Q: The target is a bacterial acylphosphatase.

Target sequence: MAGPADARGHPGDGGHDVGDGGTRAVRLEVRGHVQGVGFRWFVREKARRWGCQGWVRNHPDGTVLIVVRGESHQVGGLLEDVRRGPPGARVDAIHEHPAHDDDFPHPFEIRKDR

Starting minibinder sequence: SEKEMFEERLKEMLELYEELKKKAKSEEAKELIKKIEKFLEIAKKLDLDDPDIFDMLYYKVTSTGERIKEILKRDAQ

Structure prediction before any mutation:
Amino acid sequence: MAGPADARGHPGDGGHDVGDGGTRAVRLEVRGHVQGVGFRWFVREKARRWGCQGWVRNHPDGTVLIVVRGESHQVGGLLEDVRRGPPGARVDAIHEHPAHDDDFPHPFEIRKDR
Amino acid sequence: SEKEMFEERLKEMLELYEELKKKAKSEEAKELIKKIEKFLEIAKKLDLDDPDIFDMLYYKVTSTGERIKEILKRDAQ
Repeated sequence: MAGPADARGHPGDGGHDVGDGGTRAVRLEVRGHVQGVGFRWFVREKARRWGCQGWVRNHPDGTVLIVVRGESHQVGGLLEDVRRGPPGARVDAIHEHPAHDDDFPHPFEIRKDR
Repeated sequence: SEKEMFEERLKEMLELYEELKKKAKSEEAKELIKKIEKFLEIAKKLDLDDPDIFDMLYYKVTSTGERIKEILKRDAQ
């Protein structure tokens, strides 16, 4: 047993969630018309409703950066909300990256761009 | 411009708010009216030149407009 069982992974079973059976952590780079339309507040509200930890901020290049950790279903639900975006936003692309050394505050927060 | 877009969203929300006040029947609608009135009083005091405050206000205005539309559709049944 590789560690505490999260009861989500079944060896050799192709019909189940392929996650690690527990926590998922990602960095999301959201591109499009996503600044100046309430995107960060939308993300904070949705992340808190899902119970995710992390933060969101605007990036000077016009994108929105989201760092998030939670159970696989929580992070997945947040990602679906982000793809939809709030009214007035247009989400053109979301790029996912590993979140190796990020911090994940609780509750989920908006951060300033320095 | 972002300010012009915000002003248009605010105008739309205020028109829906007036309709909500005329047609409100449910407790949910009455509660939303109270929340909108409090929001508008607070918003008068906020610094719209602060981009973080502007972004928050944009979100609150647009999400409120969508909520009003949902209540009006449901209460029209």

A: Every structure and binding outcome discussed here is a model's prediction, not a measurement.

Q: How does Glu2Pro, in the binder's first helix, rate: does it help, hurt or make no difference?

A: It makes no real difference in the prediction, so the starting design remains the baseline. Glu2 only grazes Gln35 and Gly36 in a target loop, and proline has no stable contact with the target. There seems to be little to lose here in this design.

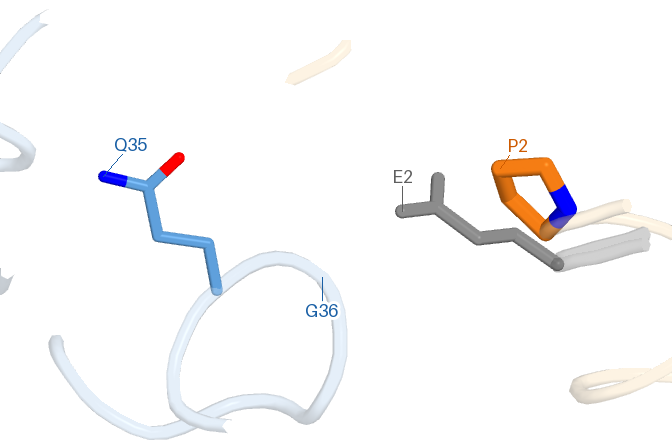
Glu2Pro is shown with the old side chain in gray, the new one in orange, and target residues Gln35 and Gly36 in blue. Here and below, any dashes link polar atoms that lie close in one sampled model; the text counts only contacts that most of the models share.

Q: Would Asp52Leu, in the binder's third helix, be a gain or a loss for binding?

A: Neither one is predicted, and the baseline stays. Asp52 forms a salt bridge with the target's Arg40, whereas leucine lies against the target's Trp41. The new nonpolar contact may roughly make up for the lost charge pair.

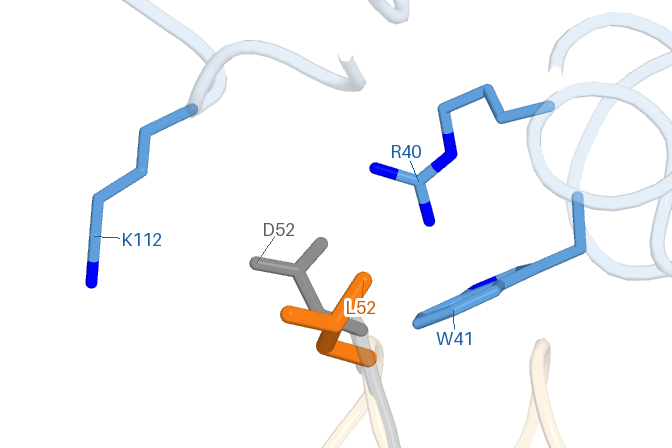
Asp52Leu is shown with target residues Arg40, Trp41 and Lys112.

Q: My colleague thinks the Tyr59Lys variant would bind more poorly than the baseline. Is that true?

A: Yes, its predicted binding is far weaker, so Tyr59 stays. From the third helix, this tyrosine rests against the target's Gly38, Trp41, Phe42 and Glu45, and hydrogen-bonds to Glu45. With lysine, the binder cannot be placed on the target with confidence. Lysine could in principle pair with a glutamate, but a flexible, charged chain is probably a poor replacement for a broad ring on this aromatic surface.

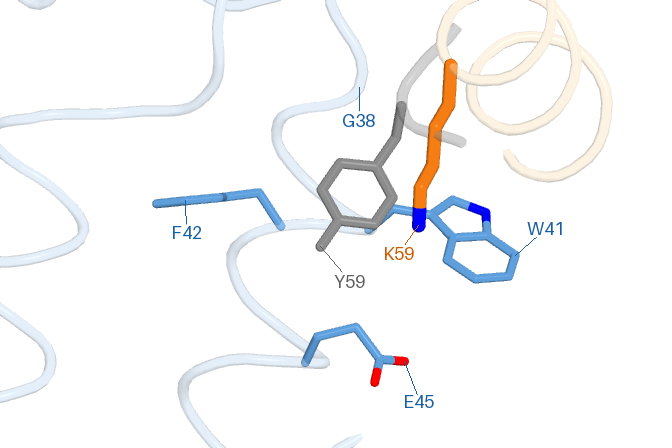
Tyr59Lys is shown with target residues Gly38, Trp41, Phe42 and Glu45.

Q: Is Glu66Ile, farther along the third helix, helpful, harmful or neutral?

A: Neutral, as modelled, and it is not carried forward. Both glutamate and isoleucine sit against Pro87 in a target loop, which suggests that this contact does not depend on the negative charge.

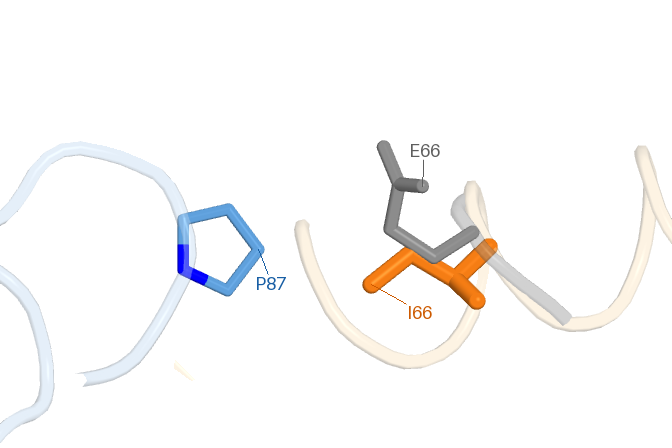
Glu66Ile is shown with target residue Pro87.

Q: Would Thr62Ile, on the same helix, bring a gain or a loss?

A: Neither, by the prediction, so Thr62 stays. Threonine just brushes the target's Pro87, while the larger isoleucine settles against it, and the binder's Asp55 picks up contact with the target's Gly36. The added packing brings no clear benefit.

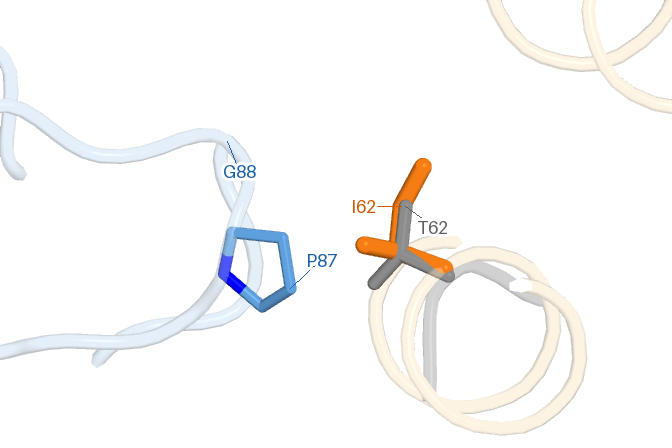
Thr62Ile is shown with target residues Pro87 and Gly88.

Q: Is my colleague correct to expect weaker binding from Glu66Ser than from the baseline?

A: No, computed binding is comparable, and the baseline is unchanged. The short serine gives up the glutamate's contact with the target's Pro87, while the binder's Asp55 gains contact with the target's Gly36. Packing from position 66 appears to be dispensable.

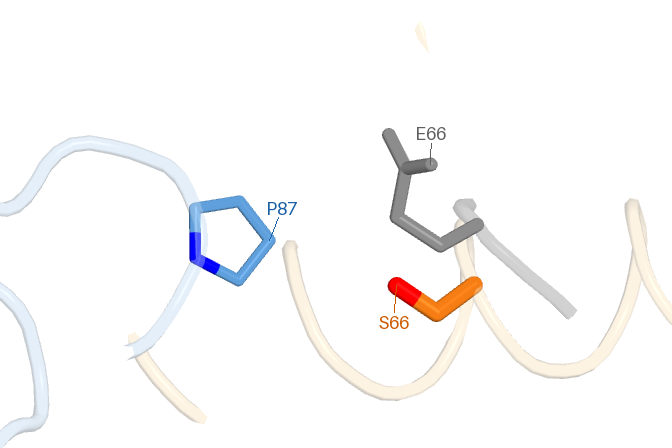
Glu66Ser is shown with target residue Pro87.

Q: How would you rate Arg9Tyr, in the first helix: does it help, hurt or change nothing?

A: It helps predicted binding greatly, and this variant becomes the baseline. Arg9 has no lasting contact with the target. Tyrosine lies against the target's Pro87 and Gly88 and hydrogen-bonds to the Gly88 backbone. Aromatic rings pack well against proline, and glycine leaves its backbone accessible, so tyrosine plausibly anchors the first helix to this loop.

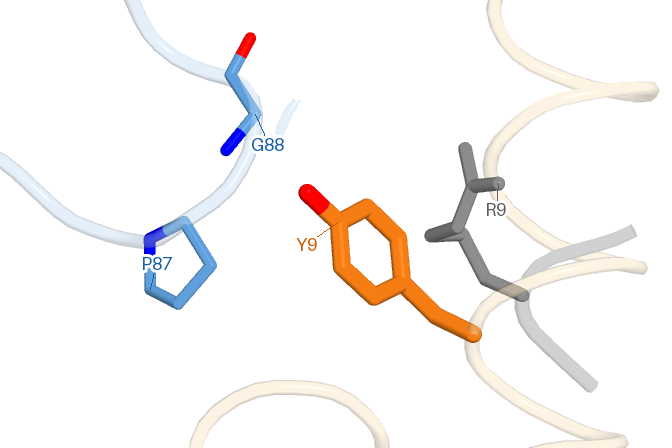
Arg9Tyr is shown with target residues Pro87 and Gly88.

Q: With Tyr9 in place, would Tyr58Ala in the third helix be a gain or a loss?

A: A large predicted loss, so it is dropped. Tyr58 packs against the target's Val37, whereas alanine only skims Gly36, Val37 and Gly38. The binder also shifts: its Asp55 gains a hydrogen bond to the backbone of the target's Phe39, but its Glu2, Tyr9 and Asp52 lose their respective contacts with the target's Gly36, Pro87 and Arg40. The ring's bulk probably helps seat the whole binder.

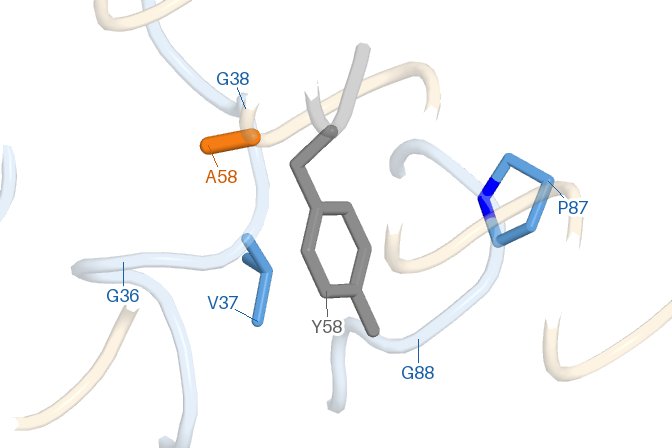
Tyr58Ala is shown with target residues Gly36, Val37, Gly38, Pro87 and Gly88.

Q: Is it true, as my colleague suspects, that Asp55Asn would bind more poorly than the baseline?

A: Yes, far more poorly in the prediction, and Asp55 is kept. This third-helix aspartate hydrogen-bonds to the backbone of the target's Val37 and Gly38, packs against Gly38 and forms a salt bridge with Arg40. The asparagine variant has no reliable modelled position on the target. Since the two side chains are similar in size, the charged carboxylate is probably what matters: it can accept backbone hydrogen bonds while pairing with arginine.

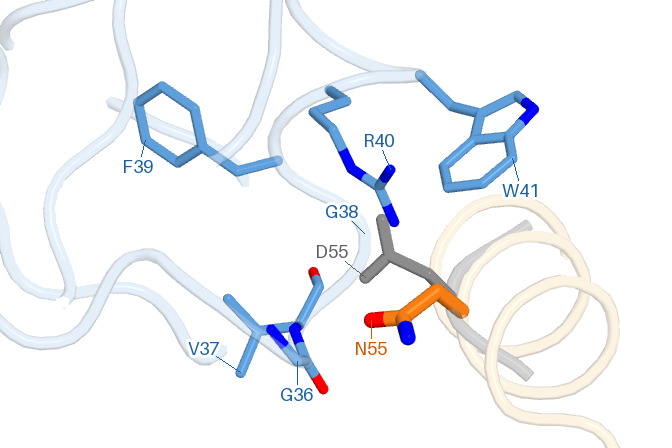
Asp55Asn is shown with the target stretch from Gly36 to Trp41.

Q: Does Tyr9Asp help, hurt or leave things as they are?

A: It hurts modelled binding badly, so Tyr9 stays. Aspartate makes only glancing contact with the target's Gly88, losing both the packing against Pro87 and Gly88 and the backbone hydrogen bond. It is probably too short and too polar to cover this loop.

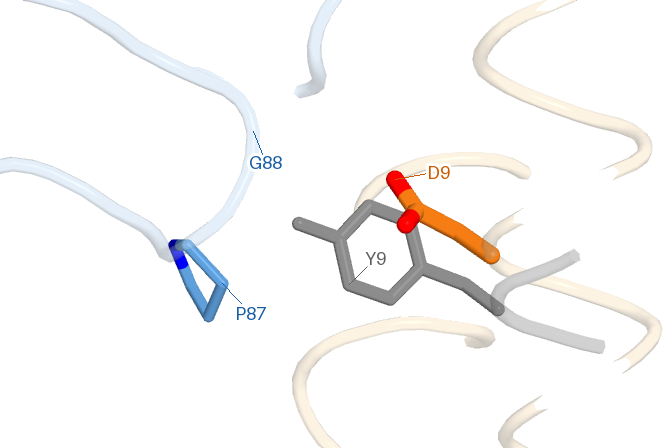
Tyr9Asp is shown with target residues Pro87 and Gly88.

Q: Would Asp52Ser count as a gain or a loss?

A: A predicted loss, and Asp52 remains. Serine gives up the salt bridge with the target's Arg40 and hardly reaches Trp41, and the binder's Glu2 loses contact with the target's Gly36. Leucine is tolerated here in the starting design, perhaps because it offers real packing in exchange for the salt bridge, which serine does not.

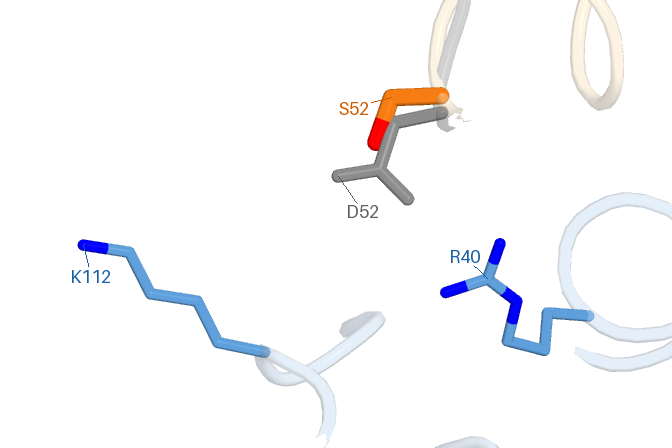
Asp52Ser is shown with target residues Arg40 and Lys112.

Q: My colleague expects Tyr58Arg to bind less well than the baseline. Do you agree?

A: Yes, it is predicted to bind much less well, and it is set aside. Arginine still lies against the target's Val37, as tyrosine does, but the binder's Glu2 and Glu66 lose contact with the target's Gly36 and Pro87, respectively. Reaching Val37 seems insufficient; a nonpolar valine probably suits a ring better than a flexible, charged chain.

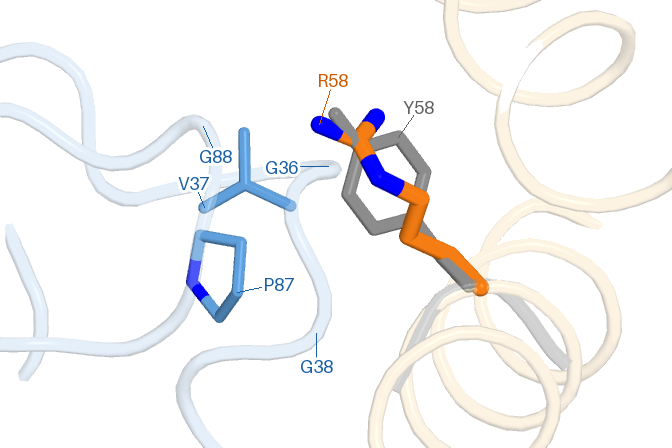
Tyr58Arg is shown with target residues Gly36, Val37, Gly38, Pro87 and Gly88.

Q: How does Met5Leu, in the first helix, rate: helpful, harmful or neutral?

A: Helpful, according to the prediction, so Leu5 joins Tyr9 in the baseline. Methionine lightly touches the target's His33, Val37 and Gly88, and leucine just brushes His33 and Gly88. Those contacts do not explain the gain. The binder's Tyr58 acquires a hydrogen bond to the backbone of the target's Pro87, so the effect may be indirect, through how neighbouring side chains settle.

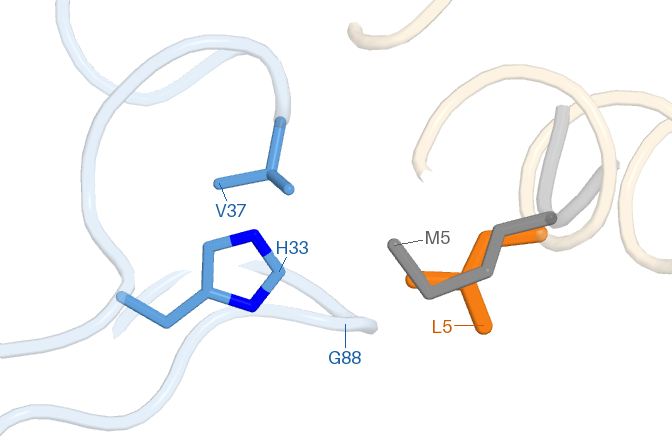
Met5Leu is shown with target residues His33, Val37 and Gly88.

Q: On that baseline, would Glu2Gln be a gain or a loss?

A: A loss in computed binding, so Glu2 is kept. In this baseline the glutamate hydrogen-bonds to the target's His33 and rests against Gly36. Glutamine keeps the Gly36 contact but bonds to the Gln35 backbone instead. Meanwhile the target's Pro87 loses its hydrogen bond with the binder's Tyr58 and its contact with Glu66, so the cost may arise partly away from position 2.

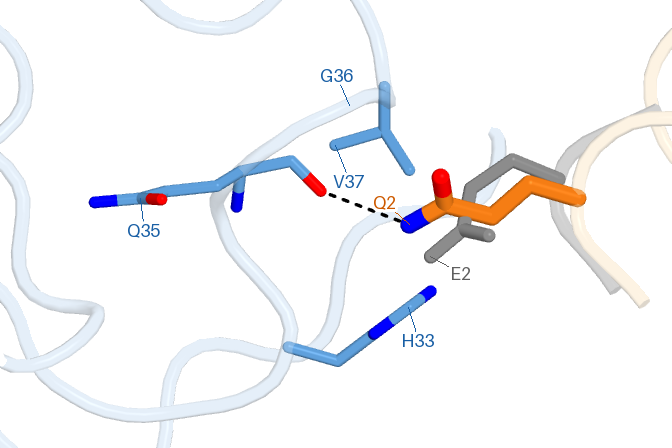
Glu2Gln is shown with target residues His33, Gln35, Gly36 and Val37.

Q: Would the Tyr58Phe variant bind more poorly than the baseline, as my colleague thinks?

A: No, it is predicted to bind more strongly, and Phe58 is carried forward with Leu5 and Tyr9. Phenylalanine keeps the packing against the target's Val37 but lacks the hydroxyl for the hydrogen bond to the Pro87 backbone. The binder's Leu5 now sits against the target's Gly88. Taken with the alanine and arginine variants, this suggests that the ring is what counts, and that removing the hydroxyl allows a closer fit.

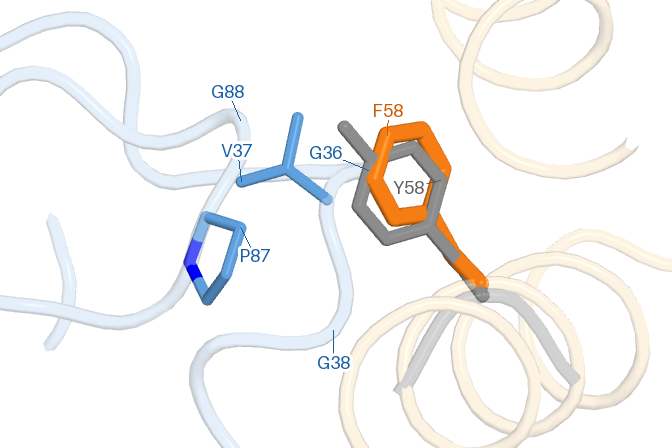
Tyr58Phe is shown with target residues Gly36, Val37, Gly38, Pro87 and Gly88.

Q: With Leu5 and Phe58 present, is Tyr9Asp helpful, harmful or neutral?

A: Very harmful in the prediction, and the baseline holds. Tyr9 still covers the target's Pro87 and Gly88 and bonds to the Gly88 backbone; with aspartate, no dependable arrangement of the complex emerges. The improvements at positions 5 and 58 apparently cannot replace that anchor.

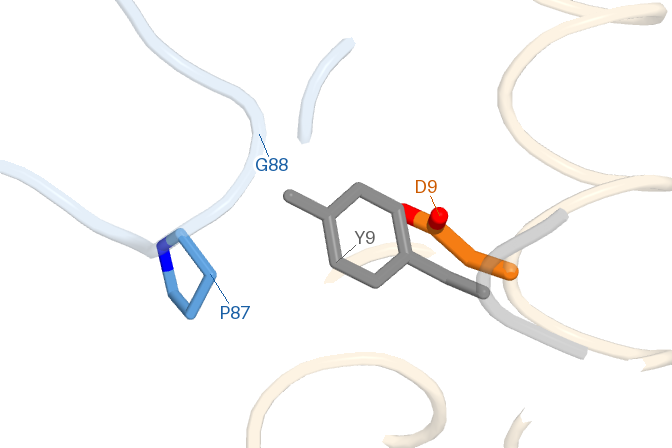
Tyr9Asp is shown with target residues Pro87 and Gly88.

Q: Would the charge reversal Glu2Lys be a gain or a loss?

A: Neither one, as modelled, so Glu2 stays. Lysine trades the hydrogen bond to the target's His33 and the contact with Gly36 for a hydrogen bond to the Gln35 backbone. The His33 bond therefore looks optional. Glutamine makes a similar switch and fares worse, a difference these local contacts do not explain.

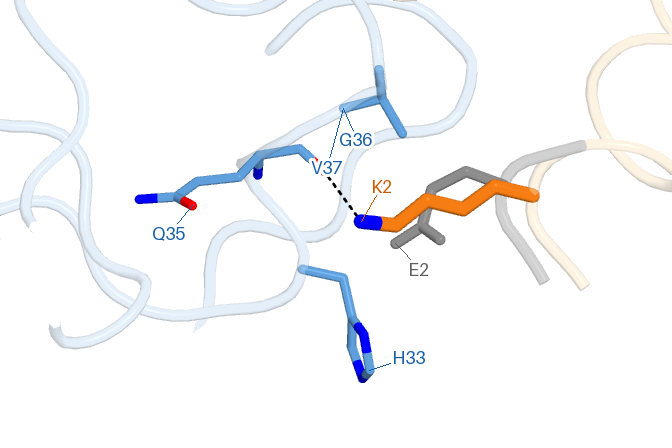
Glu2Lys is shown with target residues His33, Gln35, Gly36 and Val37.

Q: My colleague thinks Tyr9Arg, which restores the starting residue, would bind more poorly than the baseline. Is that so?

A: Yes, predicted binding falls sharply, and Tyr9 is retained. Arginine only grazes the target's Gly88, without the tyrosine's packing or backbone hydrogen bond. The binder's Asp55 gains packing against the target's Arg40, but its Glu2 loses the bond to the target's His33, and its Leu5 no longer rests on Gly88. Length alone does not seem to replace the ring, which may also steady the rest of the first helix against the target.

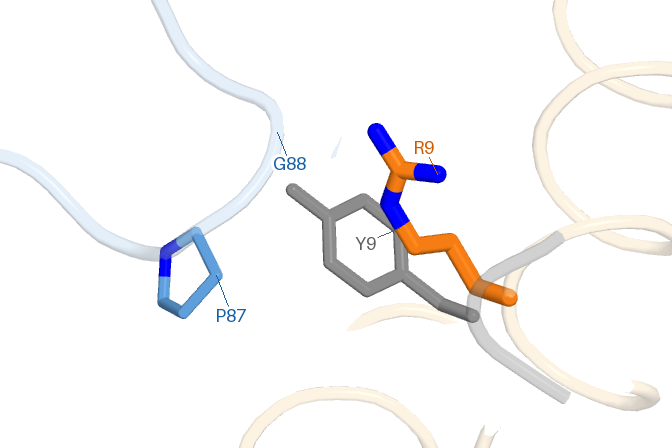
Tyr9Arg is shown with target residues Pro87 and Gly88.

Q: How about Glu66Phe: does it help, hurt or make no difference?

A: It hurts predicted binding, so Glu66 stays. Glutamate lies against the target's Pro87, while phenylalanine finds no stable contact. Serine loses the same contact without penalty in the starting design, so that loss alone is an unlikely cause. The bulky ring may be harder to accommodate, though the contacts do not show why.

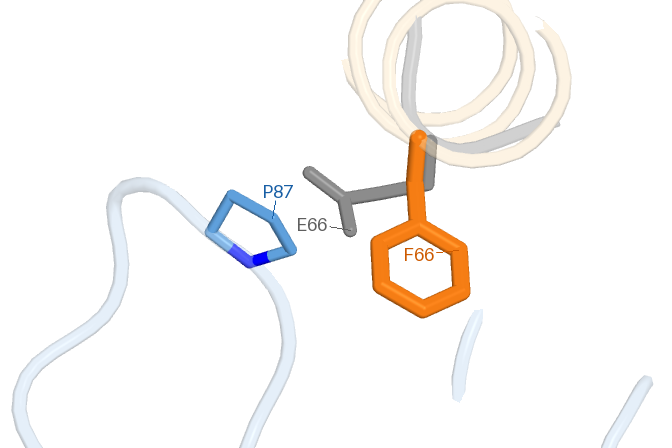
Glu66Phe is shown with target residue Pro87.

Q: Which design comes out best overall?

A: Met5Leu + Arg9Tyr + Tyr58Phe. It is predicted to bind far better than the starting design, and its interface is modelled with confidence.

Final sequence: SEKELFEEYLKEMLELYEELKKKAKSEEAKELIKKIEKFLEIAKKLDLDDPDIFDMLFYKVTSTGERIKEILKRDAQ

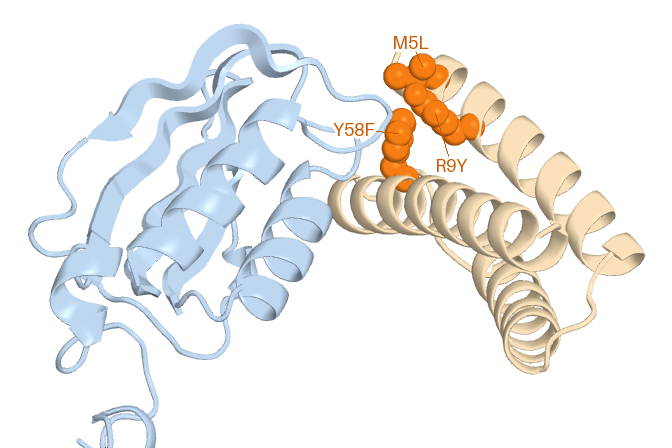
The whole final complex is shown with the target in pale blue, the binder in pale orange, and the side chains changed by Met5Leu + Arg9Tyr + Tyr58Phe as orange spheres.

Q: What does this target want from a binder?

A: The predictions favor aromatic side chains around a well-placed carboxylate. The binder's Tyr9 covers the target's Pro87 and Gly88, its Phe58 meets the target's Val37, and its Tyr59 spans the target's Gly38, Trp41, Phe42 and Glu45. The carboxylate comes from the binder's Asp55, which engages the target's Arg40 and the backbone of Val37 and Gly38.

In supporting roles on the binder, they favor leucine over methionine at position 5, and at position 52 either an aspartate for the target's Arg40 or a leucine for its Trp41, which the binder's Met56 also contacts. Binder positions 2, 62 and 66 tolerate some substitutions, though none of those tried improves predicted binding.

They argue most strongly against swapping the rings at positions 9, 58 and 59 for charged side chains, shrinking position 58 to alanine, or neutralizing Asp55. Glutamine at 2, serine at 52 and phenylalanine at 66 carry smaller predicted costs.